Mutating an antibody against an NTF2 domain-containing protein

A cysteine on a helix marks the site where this antibody Fv meets its target, an NTF2 domain-containing protein from flowering plants. The structures here are modeled, so read every effect on binding as a prediction.

Target: MEEQVETVGKAFVDHYYHLFDNDRPSLTSLYQPMSMLSFEGQRLEGTENICNKLNQLPFGQCHHAISTIDAQPSSFPGGIMVFVSGSLQLPGQDYPLRFSQMFHLIPAAEGNFFIQNDIFRLNYG

Starting design: VH: EVQLQQSGPELVKPGASVKVSCKASGYTLTSNIIYWVKQSHGKSLEWIGYIVPFNGLTSYNQKFKGKATLTVDKSSSTAFMHLNSLTSEDSAVYYCARKTPGIFSYLEYWGQGTSVTVSS VL: DIVLTQSPASLAVSLGQRATISCKASQSLKLSFYFILNWYQQKPGQPPKLLIYAATTRASAIPARFSGSGSGTDFTLNIHPVQEEDAATYYCQQSYDAPKTFGGGTKLEIK

Here is the predicted structure of the unmutated complex.
């Protein structure tokens, strides 16, 4: 159902950024060896490369404030495309940065999901 | 079948150190976070910390910083917890547990427990 | 730290009746429409066994007589009908914030 897809997408977004902001190393559990991340145009593949990148970011204790969440079923059975826009507050910065992020979620066992594709962009203008 | 096999019971003197092992089988150790949990006799469970096996990143409960050190030996598929400067308050059963993959955070597979007894 | 307060500390329930175990969090565990609270069962000499995650979802192979409910700061584990094998200690556990914390436990006895 399309309402189910929207509900799952929003819950995923809330969970993802809660972990990113408060428990960043635990994000490793959301990626798989075949996962891809494009971070500001840098492409990384696999759980280890992605999580090393995320944990090495000079963000410190940051806060993601979500403005919009869009979710759609993908062509992969049970797959969910999620698009997020919002702002990112870094420690010691007066103004938040604008960002957009896309996730492609694939169903896993026991009602879980993992991230197949992840694209992150800061929006400068 | 996923299994976490812990090392056997330890009887140690105050001031000594102990290293508890947790050997993973039935899955690739580096793919999942390993939690460590303490349970004193007749008491509740306390989270000690976790380790991300593929890069060694750790997170500790502040109560156990300086007491516990978590490491992994990838070649033997074994996680370790080192406890130093033992006192009678450290006497407990210690568990390793695997965090569920995916978005929900719970501990689905537990080791059998390692009893540590600190006696004078 | 998020404190989880379980009540009662122990209870005795007749076979076939309902056991109700409460867990109260010192702050909301809500993340969107999910509550990041889990329930475990532990029998003597054994590691804990997961029963319920996300406050209401039964783990794989857990019988339907176990159900979780609640919202915000107030959560409940219900066991109905209680069976002999349900004699154990039950713990709630939150994964909302570090450090991850457990309730003090509730010992269920069959009378």
């Amino acid at each position: 159902m399309e309402e189910q897809v929207e509900t799952v997408g929003k819950a995923f977004v809330d969970h993802y950024y809660h972990l990113f902001d408060n428990d960043r190393p635990s994000l490793t559990s959301l990626y798989q060896p075949m996962s891809m991340l494009s971070f500001e145009g840098q492409r990384l593949e696999g759980t280890e490369n992605i999580c090393n990148k995320l944990n090495q970011l000079p963000f410190g204790q940051c806060h993601h404030a979500i403005s919009t969440i869009d979710a759609q079923p993908s062509s992969f059975p049970g797959g969910i495309m999620v698009f997020v826009s919002g702002s990112l507050q870094l420690p010691g910065q007066d103004y938040p940065l604008r960002f957009s992020q896309m996730f492609h979620l694939i169903p896993a066992a026991e009602g879980n999901f993992f991230i197949q594709n992840d694209i992150f962009r800061l929006n400068y203008g | 079948e996923v299994q976490l096999q812990q090392s056997g019971p330890e009887l140690v003197k105050p001031g000594a150190s102990v290293k508890v092992s947790c050997k993973a089988s039935g899955y690739t150790l580096t793919s999942n976070i390993i939690y460590w949990v303490k349970q004193s006799h007749g008491k509740s469970l306390e989270w000690i910390g976790y380790i991300v096996p593929f890069n060694g990143l750790t997170s500790y409960n502040q109560k156990f910083k300086g007491k516990a050190t978590l490491t992994v030996d990838k070649s033997s598929s074994t996680a370790f917890m080192h406890l130093n400067s033992l006192t009678s308050e450290d006497s407990a059963v210690y568990y390793c547990a695997r965090k569920t993959p995916g978005i929900f955070s719970y501990l689905e597979y537990w080791g059998q427990g390692t009893s540590v007894t600190v006696s004078s | 730290d998020i404190v989880l307060t379980q009540s009662p500390a122990s209870l005795a329930v007749s076979l076939g009746q309902r056991a109700t175990i409460s867990c109260k969090a010192s702050q909301s565990l809500k993340l969107s429409f999910y509550f990041i609270l889990n329930w475990y069962q532990q029998k003597p000499g054994q590691p804990p066994k997961l029963l319920i995650y996300a406050a209401t979802t039964r783990a794989s192979a857990i019988p339907a007589r176990f159900s979780g409910s609640g919202s915000g700061t107030d959560f409940t584990l219900n066991i109905h009908p209680v069976q002999e094998e349900d004699a154990a200690t039950y713990y709630c556990q939150q994964s909302y914030d570090a450090p991850k914390t457990f309730g003090g436990g509730t010992k269920l006895e069959i009378k």

Numbering is sequential along each chain. Each trial mutates the current lead, initially the starting design.

Problem: Heavy-chain Tyr50 hydrogen-bonds to target Asp23 and rests against Pro25. Should Tyr50Asp go into affinity maturation?

Solution: No; it is predicted to undermine binding severely. No reliable pose emerges. Aspartate probably lacks the ring's reach and may repel Asp23.

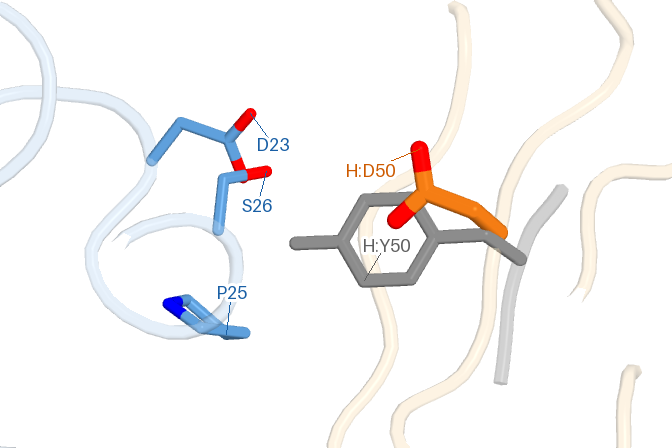
Heavy-chain Tyr50Asp near target Asp23, Pro25 and Ser26, with the old side chain gray, the new one orange and target residues blue. Throughout, dashed lines are the polar contacts of just the one model drawn; some don't hold up in repeat predictions, and the text doesn't count them.

Problem: Heavy-chain Phe54 lies against target Thr28, Thr47, Glu48 and Cys51. Does Phe54Glu improve complementarity?

Solution: No, predicted binding is about unchanged, so the lead stays. Glutamate keeps only Thr47 and Glu48, and hydrogen bonds shift elsewhere. The ring seems dispensable.

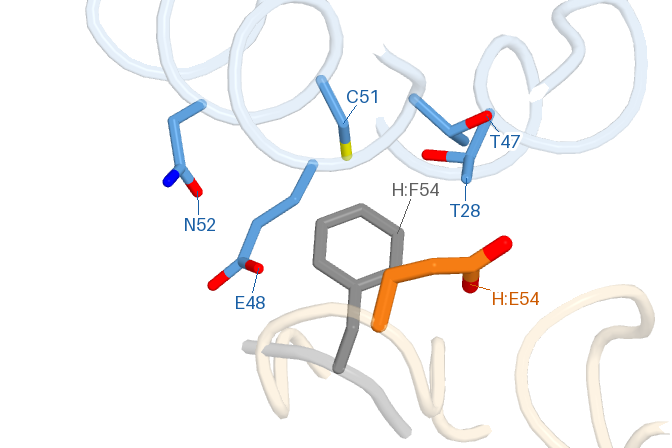
Heavy-chain Phe54Glu near target Thr28, Thr47, Glu48 and Cys51.

Problem: Heavy-chain Gly102 forms a backbone-to-backbone hydrogen bond with target Ser29. How does Gly102Asp change binding?

Solution: It sharply erodes predicted binding, and the complex cannot be modeled with confidence. So close an approach may leave no room for a side chain.

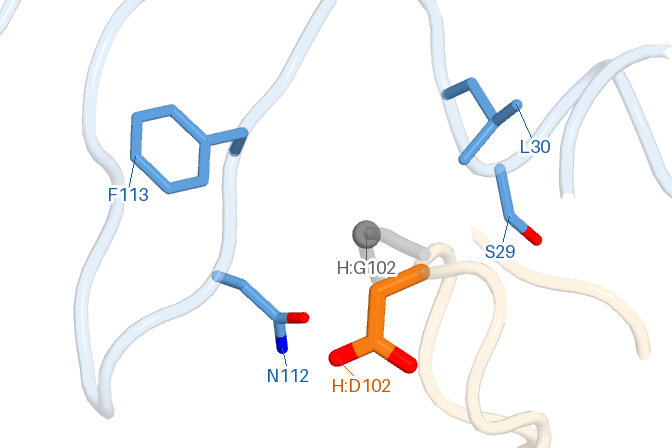
Heavy-chain Gly102Asp, laid onto the earlier design's pose, near target Ser29, Leu30, Asn112 and Phe113.

Problem: Heavy-chain Ile33 contacts target Ser26 and Thr28. Were the binder to carry Ile33His, how would it fare?

Solution: Likely far worse than the current lead. Its placement becomes uncertain, perhaps because a polar ring fits poorly where a branched aliphatic group sat.

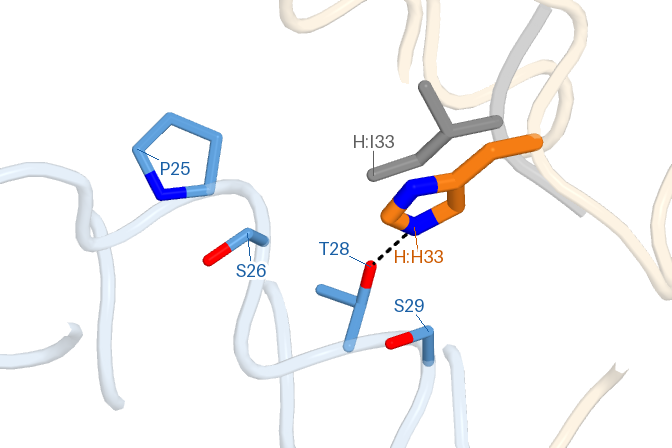
Heavy-chain Ile33His near target Ser26 and Thr28.

Problem: Heavy-chain Ile103, in CDR-H3, nestles against target Phe12, His15 and Leu30, while its backbone hydrogen-bonds to His15 and Asn112. Should Ile103Met go into affinity maturation?

Solution: Yes; it is predicted to boost binding greatly and becomes the current lead. Methionine keeps those bonds and trades Leu30 for Ala11. Its longer, flexible side chain probably settles better into this largely hydrophobic pocket.

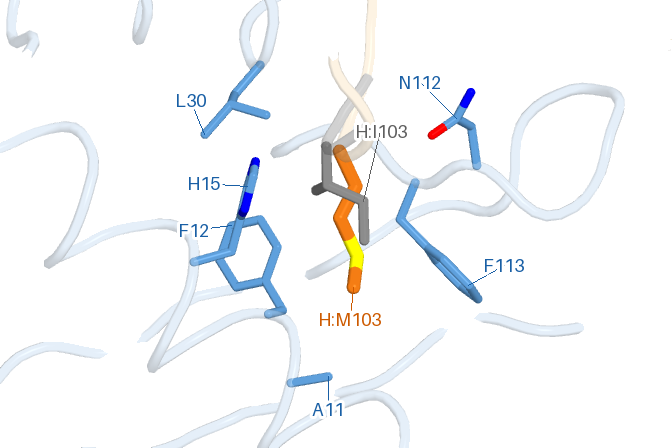
Heavy-chain Ile103Met near target Ala11, Phe12, His15 and Leu30.

Problem: Heavy-chain Lys99 hydrogen-bonds to target Ser29. Does Lys99Gln improve complementarity?

Solution: No, modeled binding holds about level, and the lead stays. Glutamine keeps the bond, suggesting that positive charge is unnecessary. Heavy-chain Tyr50 gains a bond to the target's Ser26 backbone, while light-chain bonds to target Asp14 and His18 disappear.

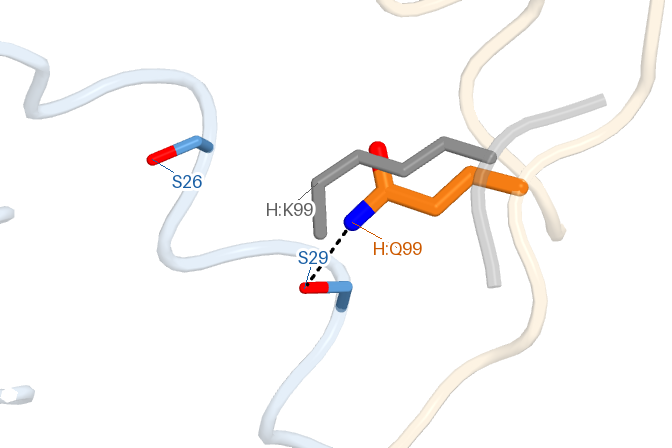
Heavy-chain Lys99Gln near target Ser26 and Ser29.

Problem: The lead still has heavy-chain Lys99 bonded to target Ser29. How does Lys99Glu change binding?

Solution: It boosts predicted binding and joins Met103 in the current lead. The Ser29 bond persists, and heavy-chain Pro101 now meets Ser29 too. Heavy-chain Tyr50 gains the Ser26 backbone bond and light-chain Ser32 loses target Asp14, but both also happen with glutamine. The difference may be that a carboxylate accepts serine's hydrogen bond more strongly.

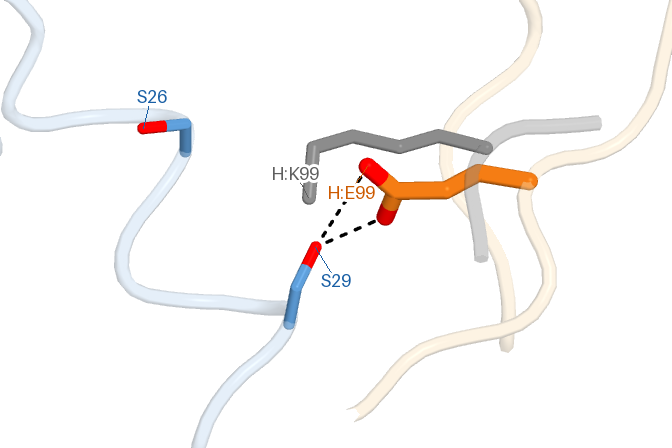
Heavy-chain Lys99Glu near target Ser26 and Ser29.

Problem: Light-chain Phe33, in CDR-L1, leans on target Thr7. With Phe33Leu, how would the binder fare?

Solution: Likely on par with the current lead, which stays. Leucine also reaches Thr7, so a smaller nonpolar group apparently suffices.

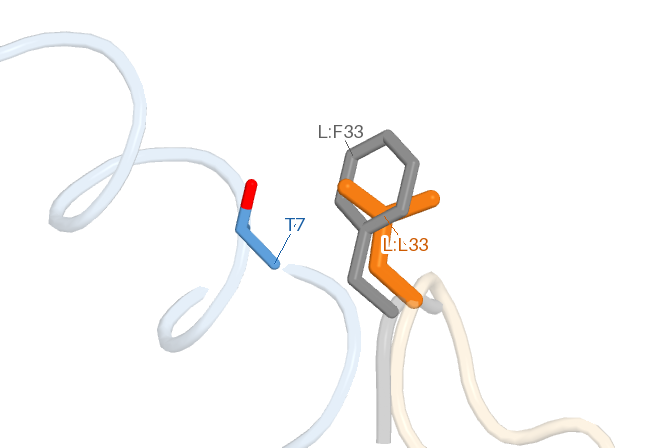
Light-chain Phe33Leu near target Thr7.

Problem: Heavy-chain Asn55 hydrogen-bonds to target Asn52. Should Asn55Leu go into affinity maturation?

Solution: No; it is expected to undermine binding. Leucine sits against Cys51 and Asn52 but cannot hydrogen-bond through its side chain, and the added packing seems not to compensate.

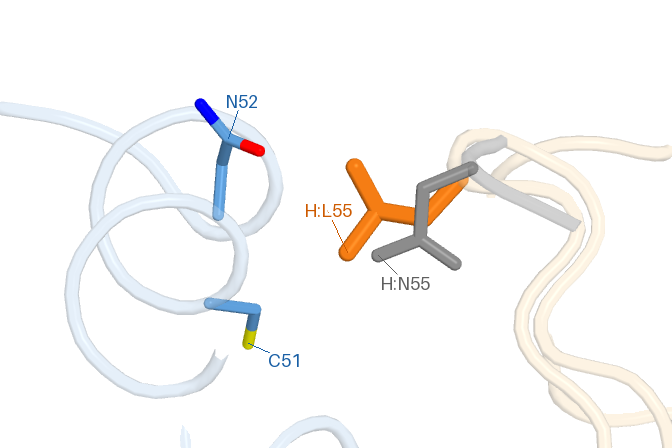
Heavy-chain Asn55Leu near target Cys51 and Asn52.

Problem: Heavy-chain Tyr50 now contacts target Asp23, Pro25 and Ser26, hydrogen-bonding to Asp23 and the Ser26 backbone. Does Tyr50Asn improve complementarity?

Solution: No, predicted binding worsens. Asparagine only grazes Ser26, although heavy-chain Ser59 picks up a bond to Asp23. Both short replacements lose ground, so tyrosine's reach probably matters, with aspartate's charge an extra penalty.

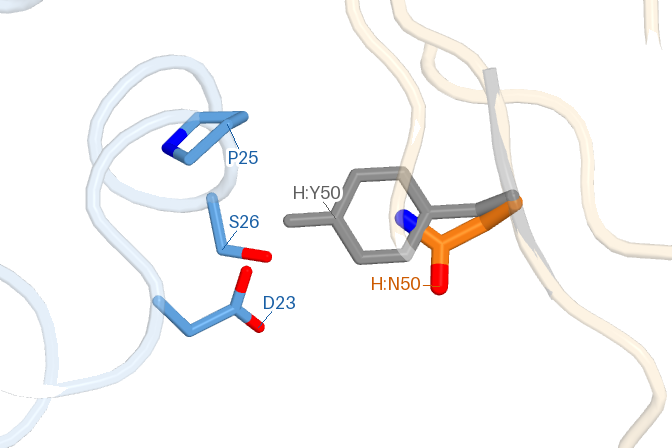
Heavy-chain Tyr50Asn near target Asp23, Pro25 and Ser26.

Problem: Light-chain Tyr53, a framework residue, hydrogen-bonds to the side chain and backbone of target Glu110. How does Tyr53His change binding?

Solution: It leaves modeled binding roughly as is, and the lead stays. Histidine still bonds to Glu110, and the lost backbone bond appears to matter little.

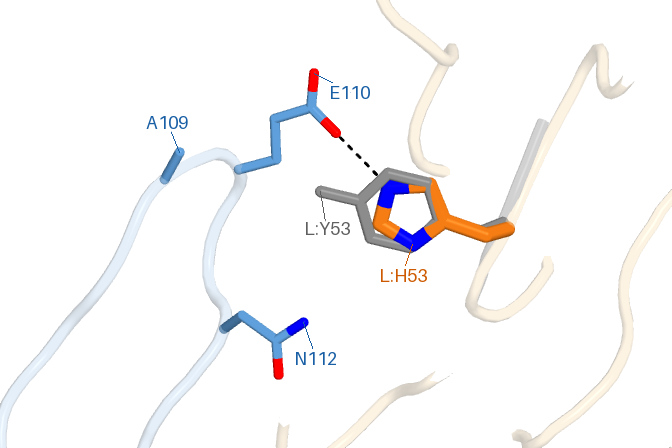
Light-chain Tyr53His near target Ala109, Glu110 and Asn112.

Problem: Heavy-chain Gly102 retains its backbone bond to target Ser29. Were the binder to carry Gly102Asn, how would it fare?

Solution: Likely far worse than the current lead, with no trustworthy pose. Neutral asparagine suffers as aspartate does, which points to crowding or a backbone shape that needs glycine.

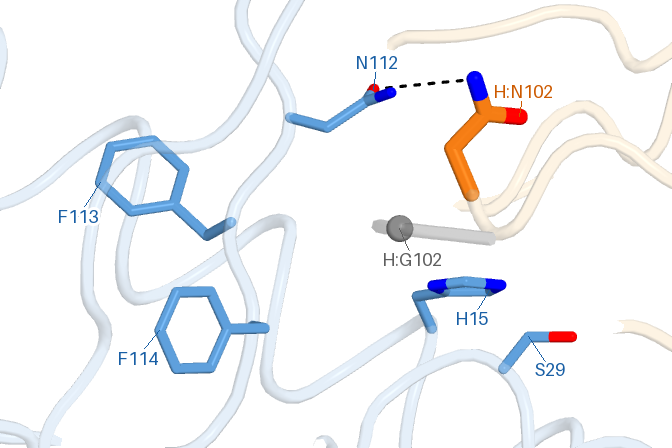
Heavy-chain Gly102Asn near target His15, Ser29, Asn112 and Phe113.

Problem: In the current lead, heavy-chain Met103 contacts target Val8, Ala11, Phe12 and Phe113, with backbone bonds to His15, Asn112 and Phe113. Should Met103Ser go into affinity maturation?

Solution: No; it is predicted to undermine binding badly. Serine hydrogen-bonds to Asn112 and the Phe113 backbone but gives up the hydrophobic contacts. Polar bonds apparently cannot make up for an unfilled pocket.

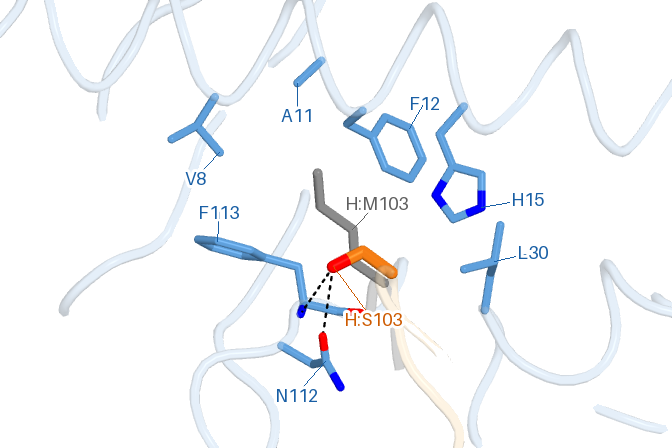
Heavy-chain Met103Ser near target Val8, Ala11, Phe12, Asn112 and Phe113.

Problem: Heavy-chain Glu99 hydrogen-bonds to target Ser29. Does Glu99Tyr improve complementarity?

Solution: No, computed binding worsens greatly. Tyrosine merely brushes Ser29. Lysine, glutamine and glutamate all make the bond, so the rigid ring probably cannot position its hydroxyl to do the same.

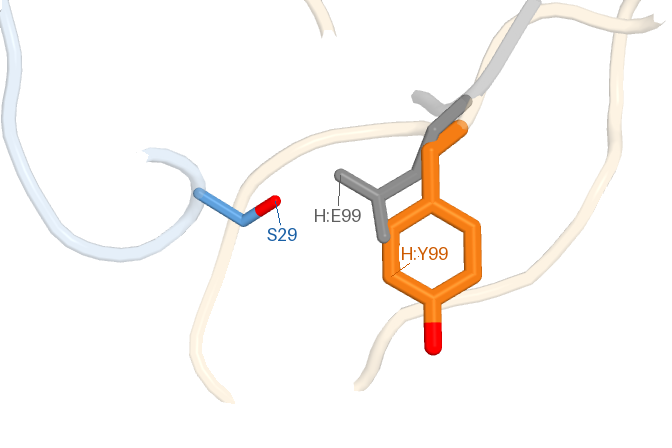
Heavy-chain Glu99Tyr near target Ser29.

Problem: Heavy-chain Met103 occupies the pocket lined by target Val8, Ala11, Phe12 and Phe113. How does Met103Glu change binding?

Solution: It erodes predicted binding drastically, leaving no dependable model of the complex. Glutamate is nearly methionine's length, but burying its charge among nonpolar residues is probably costly.

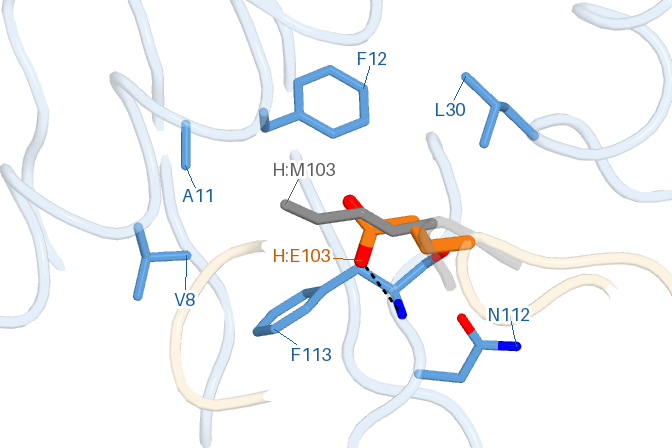
Heavy-chain Met103Glu near target Val8, Ala11, Phe12 and Phe113.

Problem: Light-chain Thr57, in CDR-L2, only skims target Glu110. With Thr57Lys, how would the binder fare?

Solution: Likely on par with the current lead, which stays. Lysine makes glancing contact with Glu110 and Gly111 and forms no salt bridge, suggesting a peripheral position.

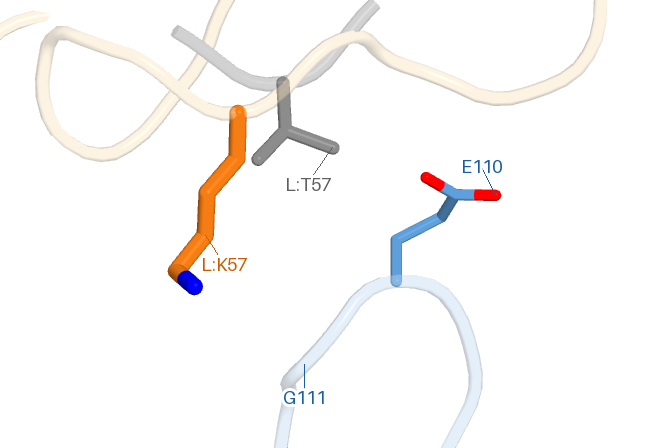
Light-chain Thr57Lys near target Glu110 and Gly111.

The best design carries heavy-chain Ile103Met and Lys99Glu. Its interface is modeled with confidence, and it is predicted to bind far better than the starting design.

Final design: VH: EVQLQQSGPELVKPGASVKVSCKASGYTLTSNIIYWVKQSHGKSLEWIGYIVPFNGLTSYNQKFKGKATLTVDKSSSTAFMHLNSLTSEDSAVYYCARETPGMFSYLEYWGQGTSVTVSS VL: DIVLTQSPASLAVSLGQRATISCKASQSLKLSFYFILNWYQQKPGQPPKLLIYAATTRASAIPARFSGSGSGTDFTLNIHPVQEEDAATYYCQQSYDAPKTFGGGTKLEIK

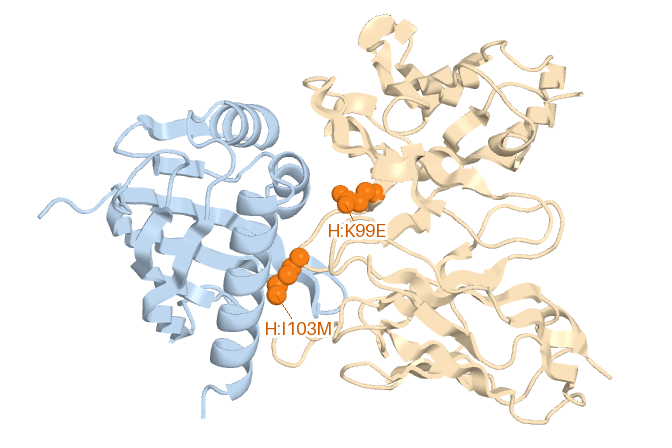
The final complex, with the target pale blue, the binder pale orange and the side chains that differ from the start as orange spheres.

The predictions favor an interface centered on CDR-H3. The target pocket around Ala11 and Phe12 wants a long, flexible hydrophobic side chain at heavy-chain 103, with methionine the best of those tried. Target Ser29 wants glycine at heavy-chain 102 and a flexible hydrogen-bonding partner, preferably glutamate, at 99. Elsewhere on the heavy chain, the models favor keeping Tyr50 against target Asp23, Pro25 and Ser26, Asn55 against target Asn52, and Ile33.

Heavy-chain 54 and light-chain 33, 53 and 57 appear to tolerate the mutations tried, without gain. On the heavy chain, the predictions argue against small polar or acidic residues at 103, added side chains at 102, short residues at 50, tyrosine at 99, histidine at 33 and a nonpolar replacement at 55.